# Shaping a minibinder against the phage endonuclease RusA

RusA is a crossover junction endodeoxyribonuclease, an enzyme that cuts branched DNA, and this one comes from an uncultured Caudovirales phage. The site combines a helical face with neighboring loops.

Target sequence: MIATLQLPLTPSMNTYWRNFRGRTVLSQAGRDYKLAVQEYVTINNIPSFGSSRLHAIITVFPRDKRKIDLDNRLKGLFDALQDAGVYDDDSQFDLIQIARGKIKPGGGCTIVINELSE

Starting 86-residue minibinder: QKNIEKNPDYGGPLEFASEEQFREAEKALDELNEARGDKVGKYSIKPTKDPEYPYVLVNQYDNVIYAAKTAEELIEYMRELAKKYQ

Here is the predicted structure of the unmutated complex.
């Protein structure tokens, strides 16, 4: 089974979560992103992989020429997809490939999820 | 505010090659928003300062859903997106 998702650019880890009274909590930007991902999963009928072993191919499209850390986008992306029910736990990923794509306004994120064969 | 990621700087007026193209884009946007339902807000079209991508479609949170190279591409995207809500 395979799914391809074209999502908005995930907020950085420092933007997706924030500290509130000594606790790490979901920010407004993180909450908004989760809602956008949930809507995307629903309208595109993205299947659930359940507990299968997974391979992810991720392309991060920067919004401008400023350098961004590619791995800084993974935790928020995986959190949003897990909460949308695409898979049970992000520990299911046995292989993760990530690349920088071309700059475009607002940026973006493409993820291809493959179920790893038995 | 250094840690807050910003959407692209939206530049100038929203311009189309013709009145007909403007009306077609407006109709497609209206149909998309009708199909989505007004539960949480509306999609909108914004111009950009990037000549390669003059148009973006954004949601109510200013997340960029799609960056279009032409008005025709934008209109087609909005029509296809509206179908997903049906």
């Amino acid at each position: 089974m395979i799914a391809t998702l074209q999502l908005p650019l995930t907020p950085s880890m420092n933007t997706y979560w924030r500290n509130f009274r000594g606790r790490t909590v979901l920010s407004q930007a993180g909450r908004d992103y989760k809602l956008a991902v949930q809507e995307y999963v629903t309208i595109n009928n993205i299947p659930s992989f359940g507990s299968s072993r997974l391979h992810a191919i991720i392309t991060v499209f920067p919004r401008d020429k400023r350098k961004i850390d590619l791995d800084n986008r993974l935790k928020g992306l995986f959190d949003a997809l897990q909460d949308a029910g695409v898979y049970d736990d992000d520990s299911q990923f046995d292989l993760i490939q990530i690349a920088r794509g071309k700059i475009k306004p607002g940026g973006g994120c493409t993820i291809v999820i493959n179920e790893l064969s038995e | 505010q250094k840690n807050i990621e910003k959407n692209p700087d939206y530049g100038g007026p929203l311009e189309f090659a013709s009145e007909e193209q403007f009306r077609e884009a407006e109709k497609a946007l209206d149909e998309l928003n009708e199909a989505r339902g007004d539960k949480v807000g509306k999609y909108s079209i914004k111009p950009t300062k990037d000549p390669e991508y003059p148009y973006v479609l954004v949601n109510q949170y200013d997340n960029v859903i799609y960056a279009a190279k032409t008005a025709e591409e934008l209109i087609e995207y909005m029509r296809e997106l509206a179908k997903k809500y049906q």

The target's helical face includes D32, Y33, A36, E39, I43 and N44, while its loops supply P8, R63 and the stretch from I103 to G106. All structures and binding outcomes here come from computer models, not measurements. Each variant is built on and compared with the incumbent, the best design so far. Mutations always refer to the binder.

## T48S and Y53F

Together, T48S and Y53F are computed to be strongly unfavorable. In the starting binder, loop residues T48 and Y53 both rest on target P105, and Y53 also lies against target K102 and K104, hydrogen bonding to K102. The mutations remove just a methyl and a hydroxyl group, yet the variant has no reliable modeled pose. Either loss could be responsible.

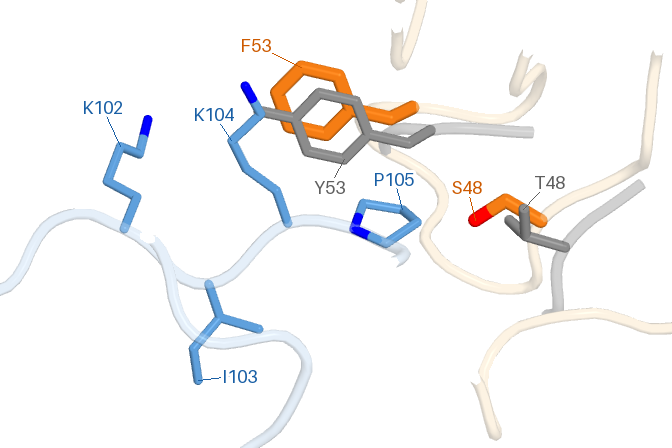
Y53F and T48S near target K102 to P105, with old side chains in gray, new ones in orange and target residues in blue. These views use one predicted model apiece and draw its polar contacts as dashes; only those that persist from model to model count as bonds in the text.

## T48E and N63F

The T48E and N63F variant is computed to be highly unfavorable. Glutamate puts a charge where binder T48 touched the nonpolar ring of target P105. Phenylalanine adds bulk where the binder's loop residue N63 met target P8. Both are plausible misfits, but with no trustworthy pose, neither can be confirmed.

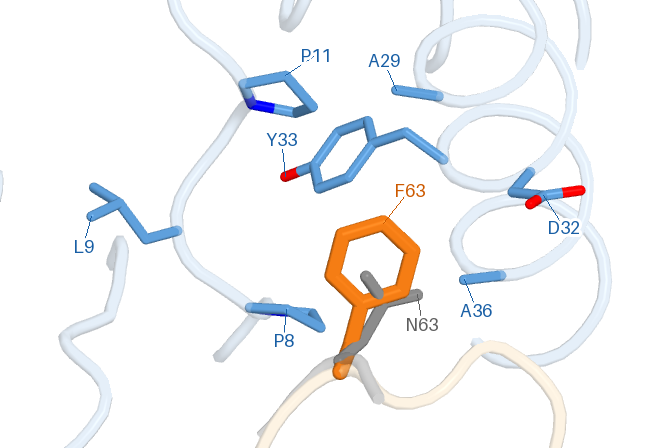
N63F beside target P8 and its surroundings, including D32, Y33 and A36.

## L81V and Y85V

Introducing L81V and Y85V in the binder's second helix is computed to be very unfavorable. Binder L81 only grazes target I43, whereas Y85 lies against target I43 and E39 and hydrogen bonds to E39. Valine has neither tyrosine's reach nor its hydroxyl, and it suits helices poorly, which may explain why no convincing complex emerges.

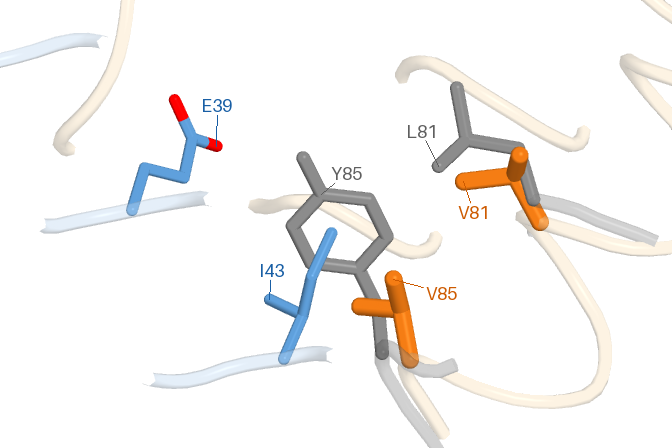
Y85V and L81V near target E39 and I43, with the variant laid onto the earlier design's pose.

## P8I and D50E

P8I with D50E is computed to be sharply unfavorable. Binder P8 sits against target P105 and G106, and binder D50 also touches P105. Replacing proline may loosen its loop, while glutamate keeps a negative charge beside a nonpolar ring. The resulting pose is too uncertain to test either idea.

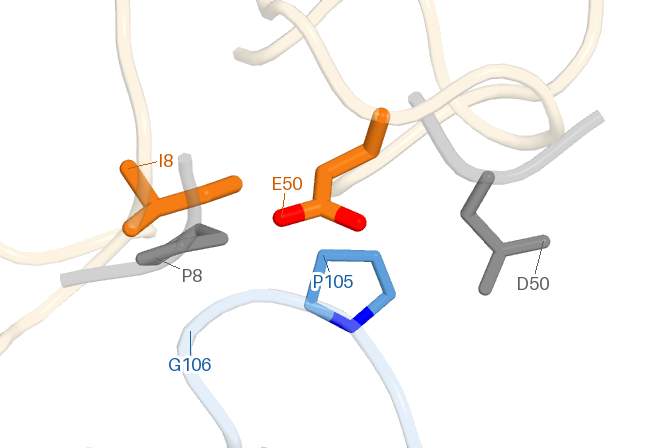
P8I and D50E beside target P105 and G106.

## D50F and I65L

D50F and I65L are computed to be favorable as a pair. Where the aspartate touched only target P105, the binder's new F50 spreads across target I103, K104 and P105. An aromatic ring is a natural partner for proline and for the hydrocarbon portions of isoleucine and lysine. Binder position 65, in the third strand, just brushes target P8 before and after.

Elsewhere, binder D9 gains contact with target P105 and a hydrogen bond to the G106 backbone, and binder Y43 hydrogen bonds to target E39. The contacts suggest a role for F50, though its effect is not isolated. Both mutations enter the incumbent.

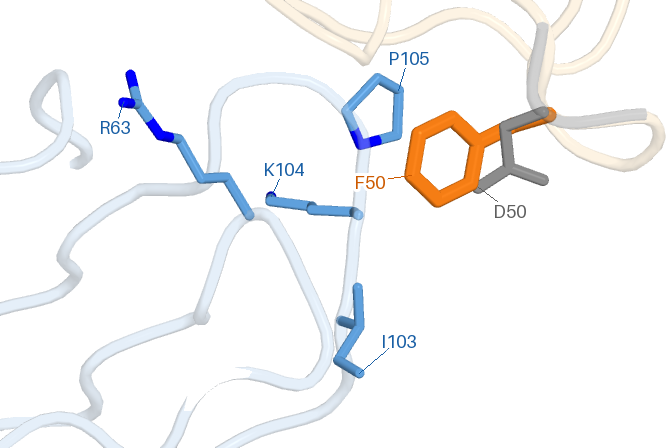
D50F with target R63, I103, K104 and P105.

## Y43R and T48V

The combination of Y43R and T48V is computed to be strongly unfavorable. In principle, arginine could replace binder Y43's hydrogen bond to target E39 with a salt bridge, and valine could mimic binder T48's shape against target P105. Instead, the variant lacks a dependable pose, and the old contacts do not explain why.

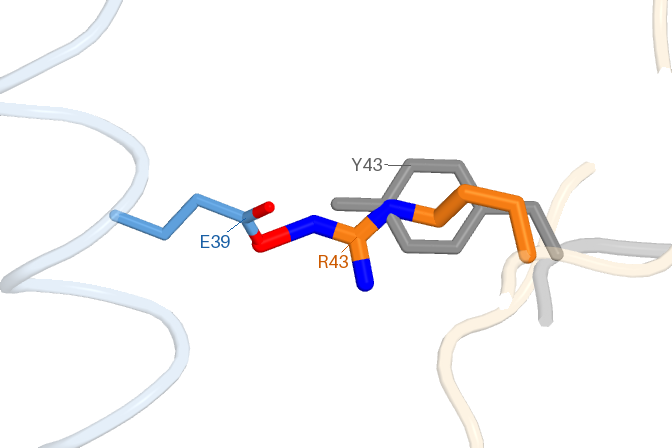
Y43R beside target E39.

## Y43F and Y61A

Making Y43F and Y61A together is computed to be favorable. The binder's F43 gives up the hydrogen bond to target E39 and now barely reaches it. In another binder loop, Y61 lay against target D32 and L35, while A61 keeps only D32. Binder V64 also loses a contact with target P105.

These losses offer no clear reason for the predicted gain, but they suggest that neither tyrosine is essential. The incumbent now carries both mutations alongside D50F and I65L.

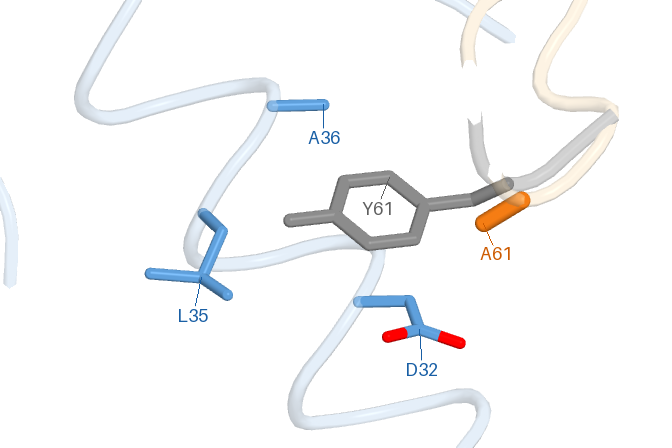
Y61A with target D32, L35 and A36.

## N63T and K84D

N63T plus K84D is computed to be heavily unfavorable. Binder N63 touched target P8, but threonine finds no lasting partner. Near the end of the binder's second helix, K84 lay along target I43 and N44 and hydrogen bonded to N44. The shorter, oppositely charged D84 instead forms a salt bridge with target R18 in a shifted pose. That bridge apparently cannot make up for the original contacts.

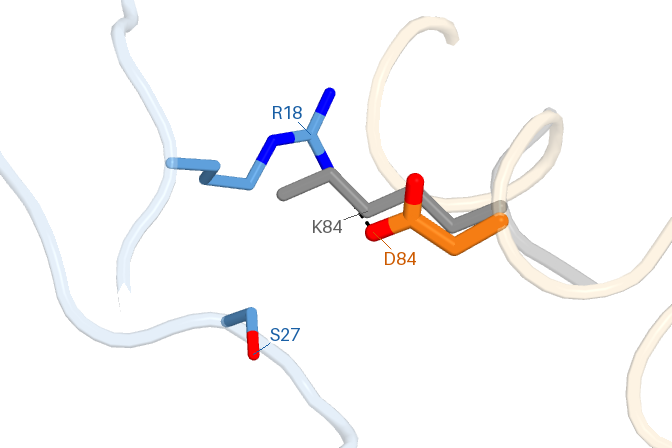
K84D with target R18 and S27, with the old binder laid onto the new pose.

## Y53R and N59Q

With Y53R and N59Q, the outcome is computed to be very unfavorable. The incumbent's Y53 rests on target K104 and P105, but R53 meets target I2 and N114 in a different pose altogether. The binder's loop residue 59 loses its faint touch on target A36. Trading a ring for a positive charge near a lysine may dislodge the binder, although N59Q could also contribute.

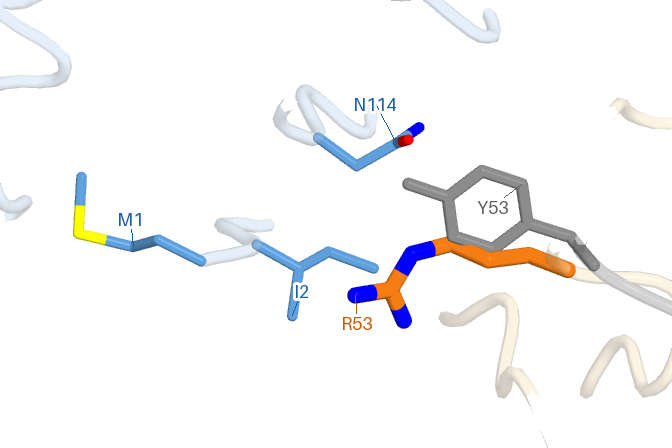
Y53R with target M1, I2 and N114, with the old binder laid onto the new pose.

## D9E and A61R

D9E and A61R are jointly computed to be strongly unfavorable. Binder D9 only skimmed target R63, P105 and G106, whereas E9 forms a salt bridge with R63. Binder R61 keeps alanine's contact with target D32 and adds a salt bridge to it. However, the pose shifts and binder F50 loses target K104. Accommodating the longer charged side chains may cost more than the bridges return.

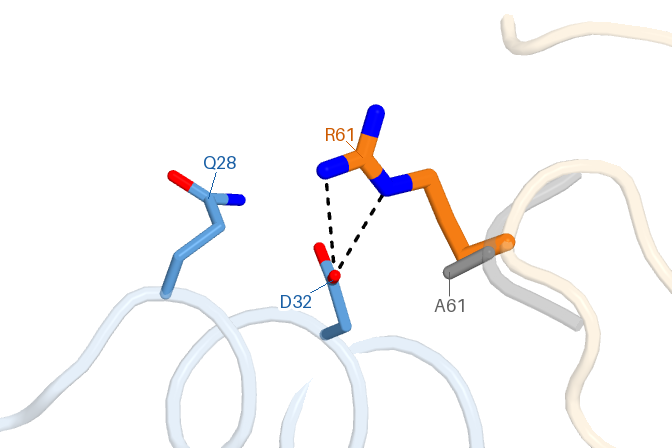
A61R beside target Q28 and D32.

## R36A and F50V

Shrinking two side chains with R36A and F50V is computed to be highly unfavorable. Alanine removes the salt bridge between R36, in the binder's first helix, and target E39. Binder V50 still touches target P105 but no longer reaches I103 or K104. Binder V40 picks up contact with target E39, seemingly too little to offset these losses.

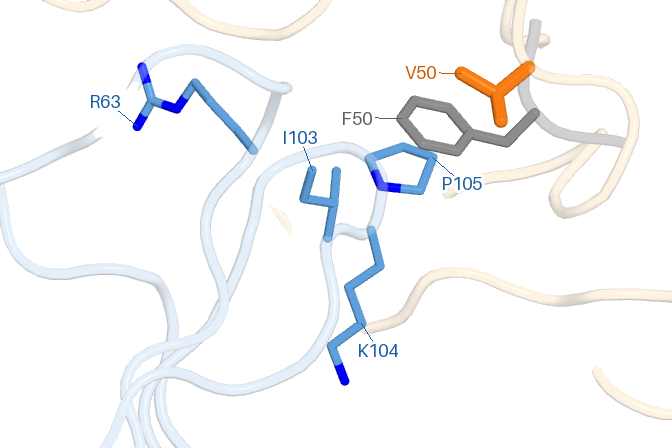
F50V with target R63, I103, K104 and P105.

## R36H and F50Y

The R36H and F50Y pair is computed to be very unfavorable. Binder H36 offers target E39 a hydrogen bond in place of the salt bridge. Binder Y50 hydrogen bonds to the backbone of target R63 and keeps P105, but leaves I103 and K104, perhaps because its hydroxyl draws the ring away. Binder V40 gains contact with target L35, while binder Y85 stops packing against target E39.

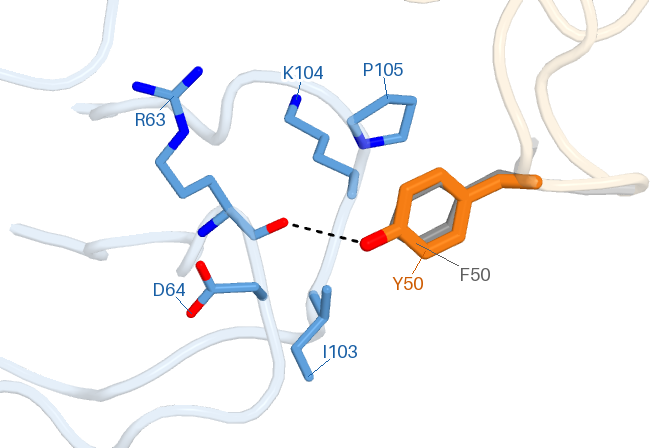
F50Y with target R63, D64 and I103 to P105.

## P8S and D9E

P8S together with D9E is computed to be roughly neutral, so the incumbent stays. By this stage binder P8 has no persistent target contact, and serine makes none either. Binder E9 lies against target R63 and forms a salt bridge with it, without a net predicted benefit. Since D9E is tolerated here, A61R is the likelier cause of the earlier D9E and A61R result.

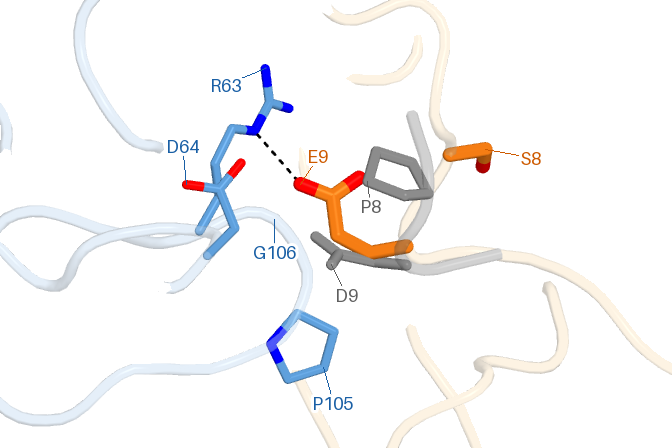
D9E and P8S near target R63, D64, P105 and G106.

## F50Y and Y85L

Pairing F50Y with Y85L is computed to be sharply unfavorable. Binder Y50 again exchanges target I103 and K104 for a hydrogen bond to the R63 backbone. Binder L85 retains target I43 but loses both the packing and the hydrogen bond with E39. Binder L81 settles against target I43, while K84 stops packing on target N44. Contacts thin out on both the loop and the helix, so either mutation could be costly.

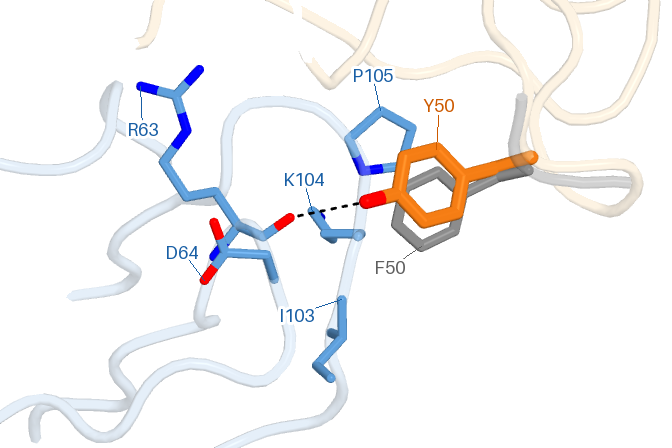
F50Y near target R63, D64, I103, K104 and P105.

## F50L and Y85F

F50L with Y85F is computed to be unfavorable, though less severely than the preceding variant. Binder L50 touches only target P105, suggesting that hydrophobicity alone cannot replace phenylalanine's broad face. Binder F85 still lies against target E39 and I43 but has no hydroxyl to bond with E39. Keeping that ring may soften the predicted loss.

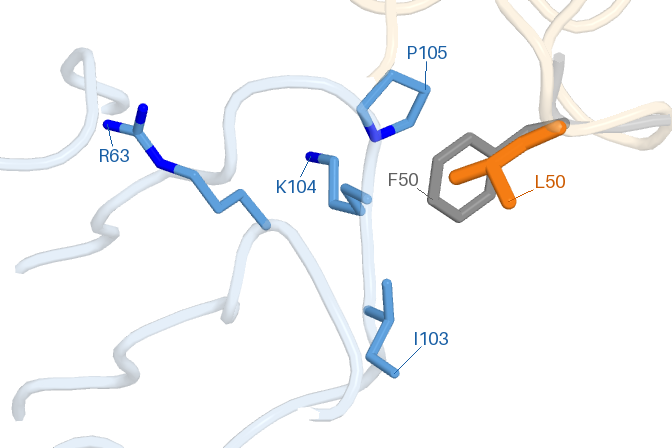
F50L with target R63, I103, K104 and P105.

## T48S and Y85L

The variant carrying T48S and Y85L is computed to be strongly unfavorable. Binder S48 preserves the contact with target P105, while L85 again keeps target I43 and abandons E39. As before, binder L81 gains target I43 and K84 loses its packing on N44. Binder Y53 also slips off target K104. The recurring changes at the helix point toward Y85L, although T48S may share the blame.

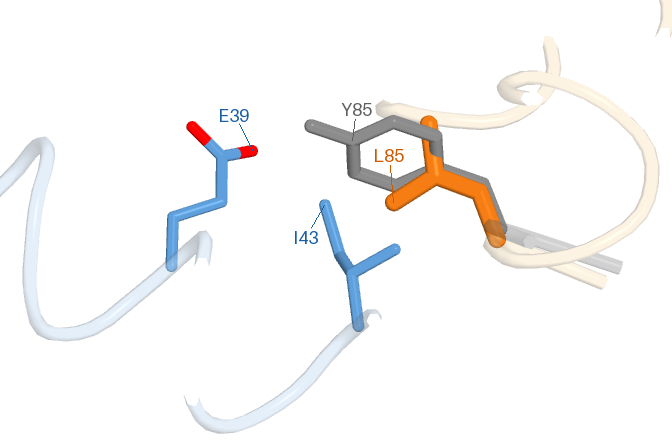
Y85L beside target E39 and I43.

## The final design

The best design carries Y43F, D50F, Y61A and I65L. It is computed to be favorable relative to the start, and its interface is predicted with confidence.

Final sequence: QKNIEKNPDYGGPLEFASEEQFREAEKALDELNEARGDKVGKFSIKPTKFPEYPYVLVNQADNVLYAAKTAEELIEYMRELAKKYQ

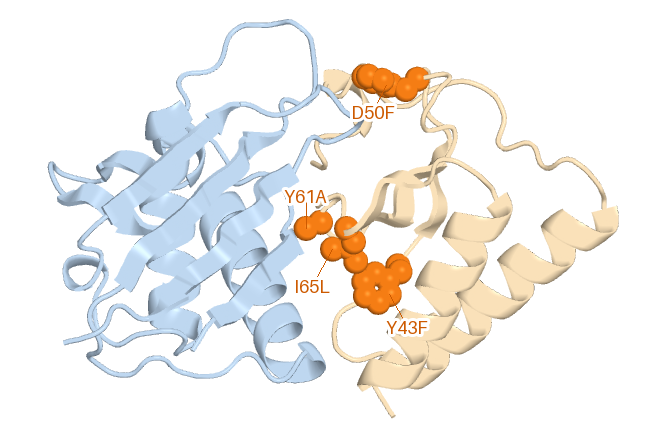
The final complex, with the target in pale blue, the binder in pale orange and side chains that differ from the start as orange spheres.

## What this target wants

Because every variant changes two positions, individual preferences remain inferences. On the target's I103 to G106 loop, the predictions favor broad, largely nonpolar packing. Binder F50 covers I103, K104 and P105, and binder Y53 adds a ring against K104 and P105. Binder T48, V56 and A67 complete the surroundings of P105, with V64 against G106. Phenylalanine looks best at position 50, where valine, leucine and tyrosine all cover less of the loop, and no variant replacing T48 or Y53 fares well.

On the helical face, the predictions favor side chains that combine reach with a polar tip. Binder R36 forms a salt bridge with target E39, Y85 both hydrogen bonds to E39 and packs against it and I43, and K84 runs along target I43 to hydrogen bond with N44. A small residue suffices at binder position 61 against target D32, and binder N63 is worth keeping against target P8.

The predictions argue against shortening binder residues 36, 84 or 85, and against adding salt bridges or hydrogen bonds that displace the pose or sacrifice existing packing.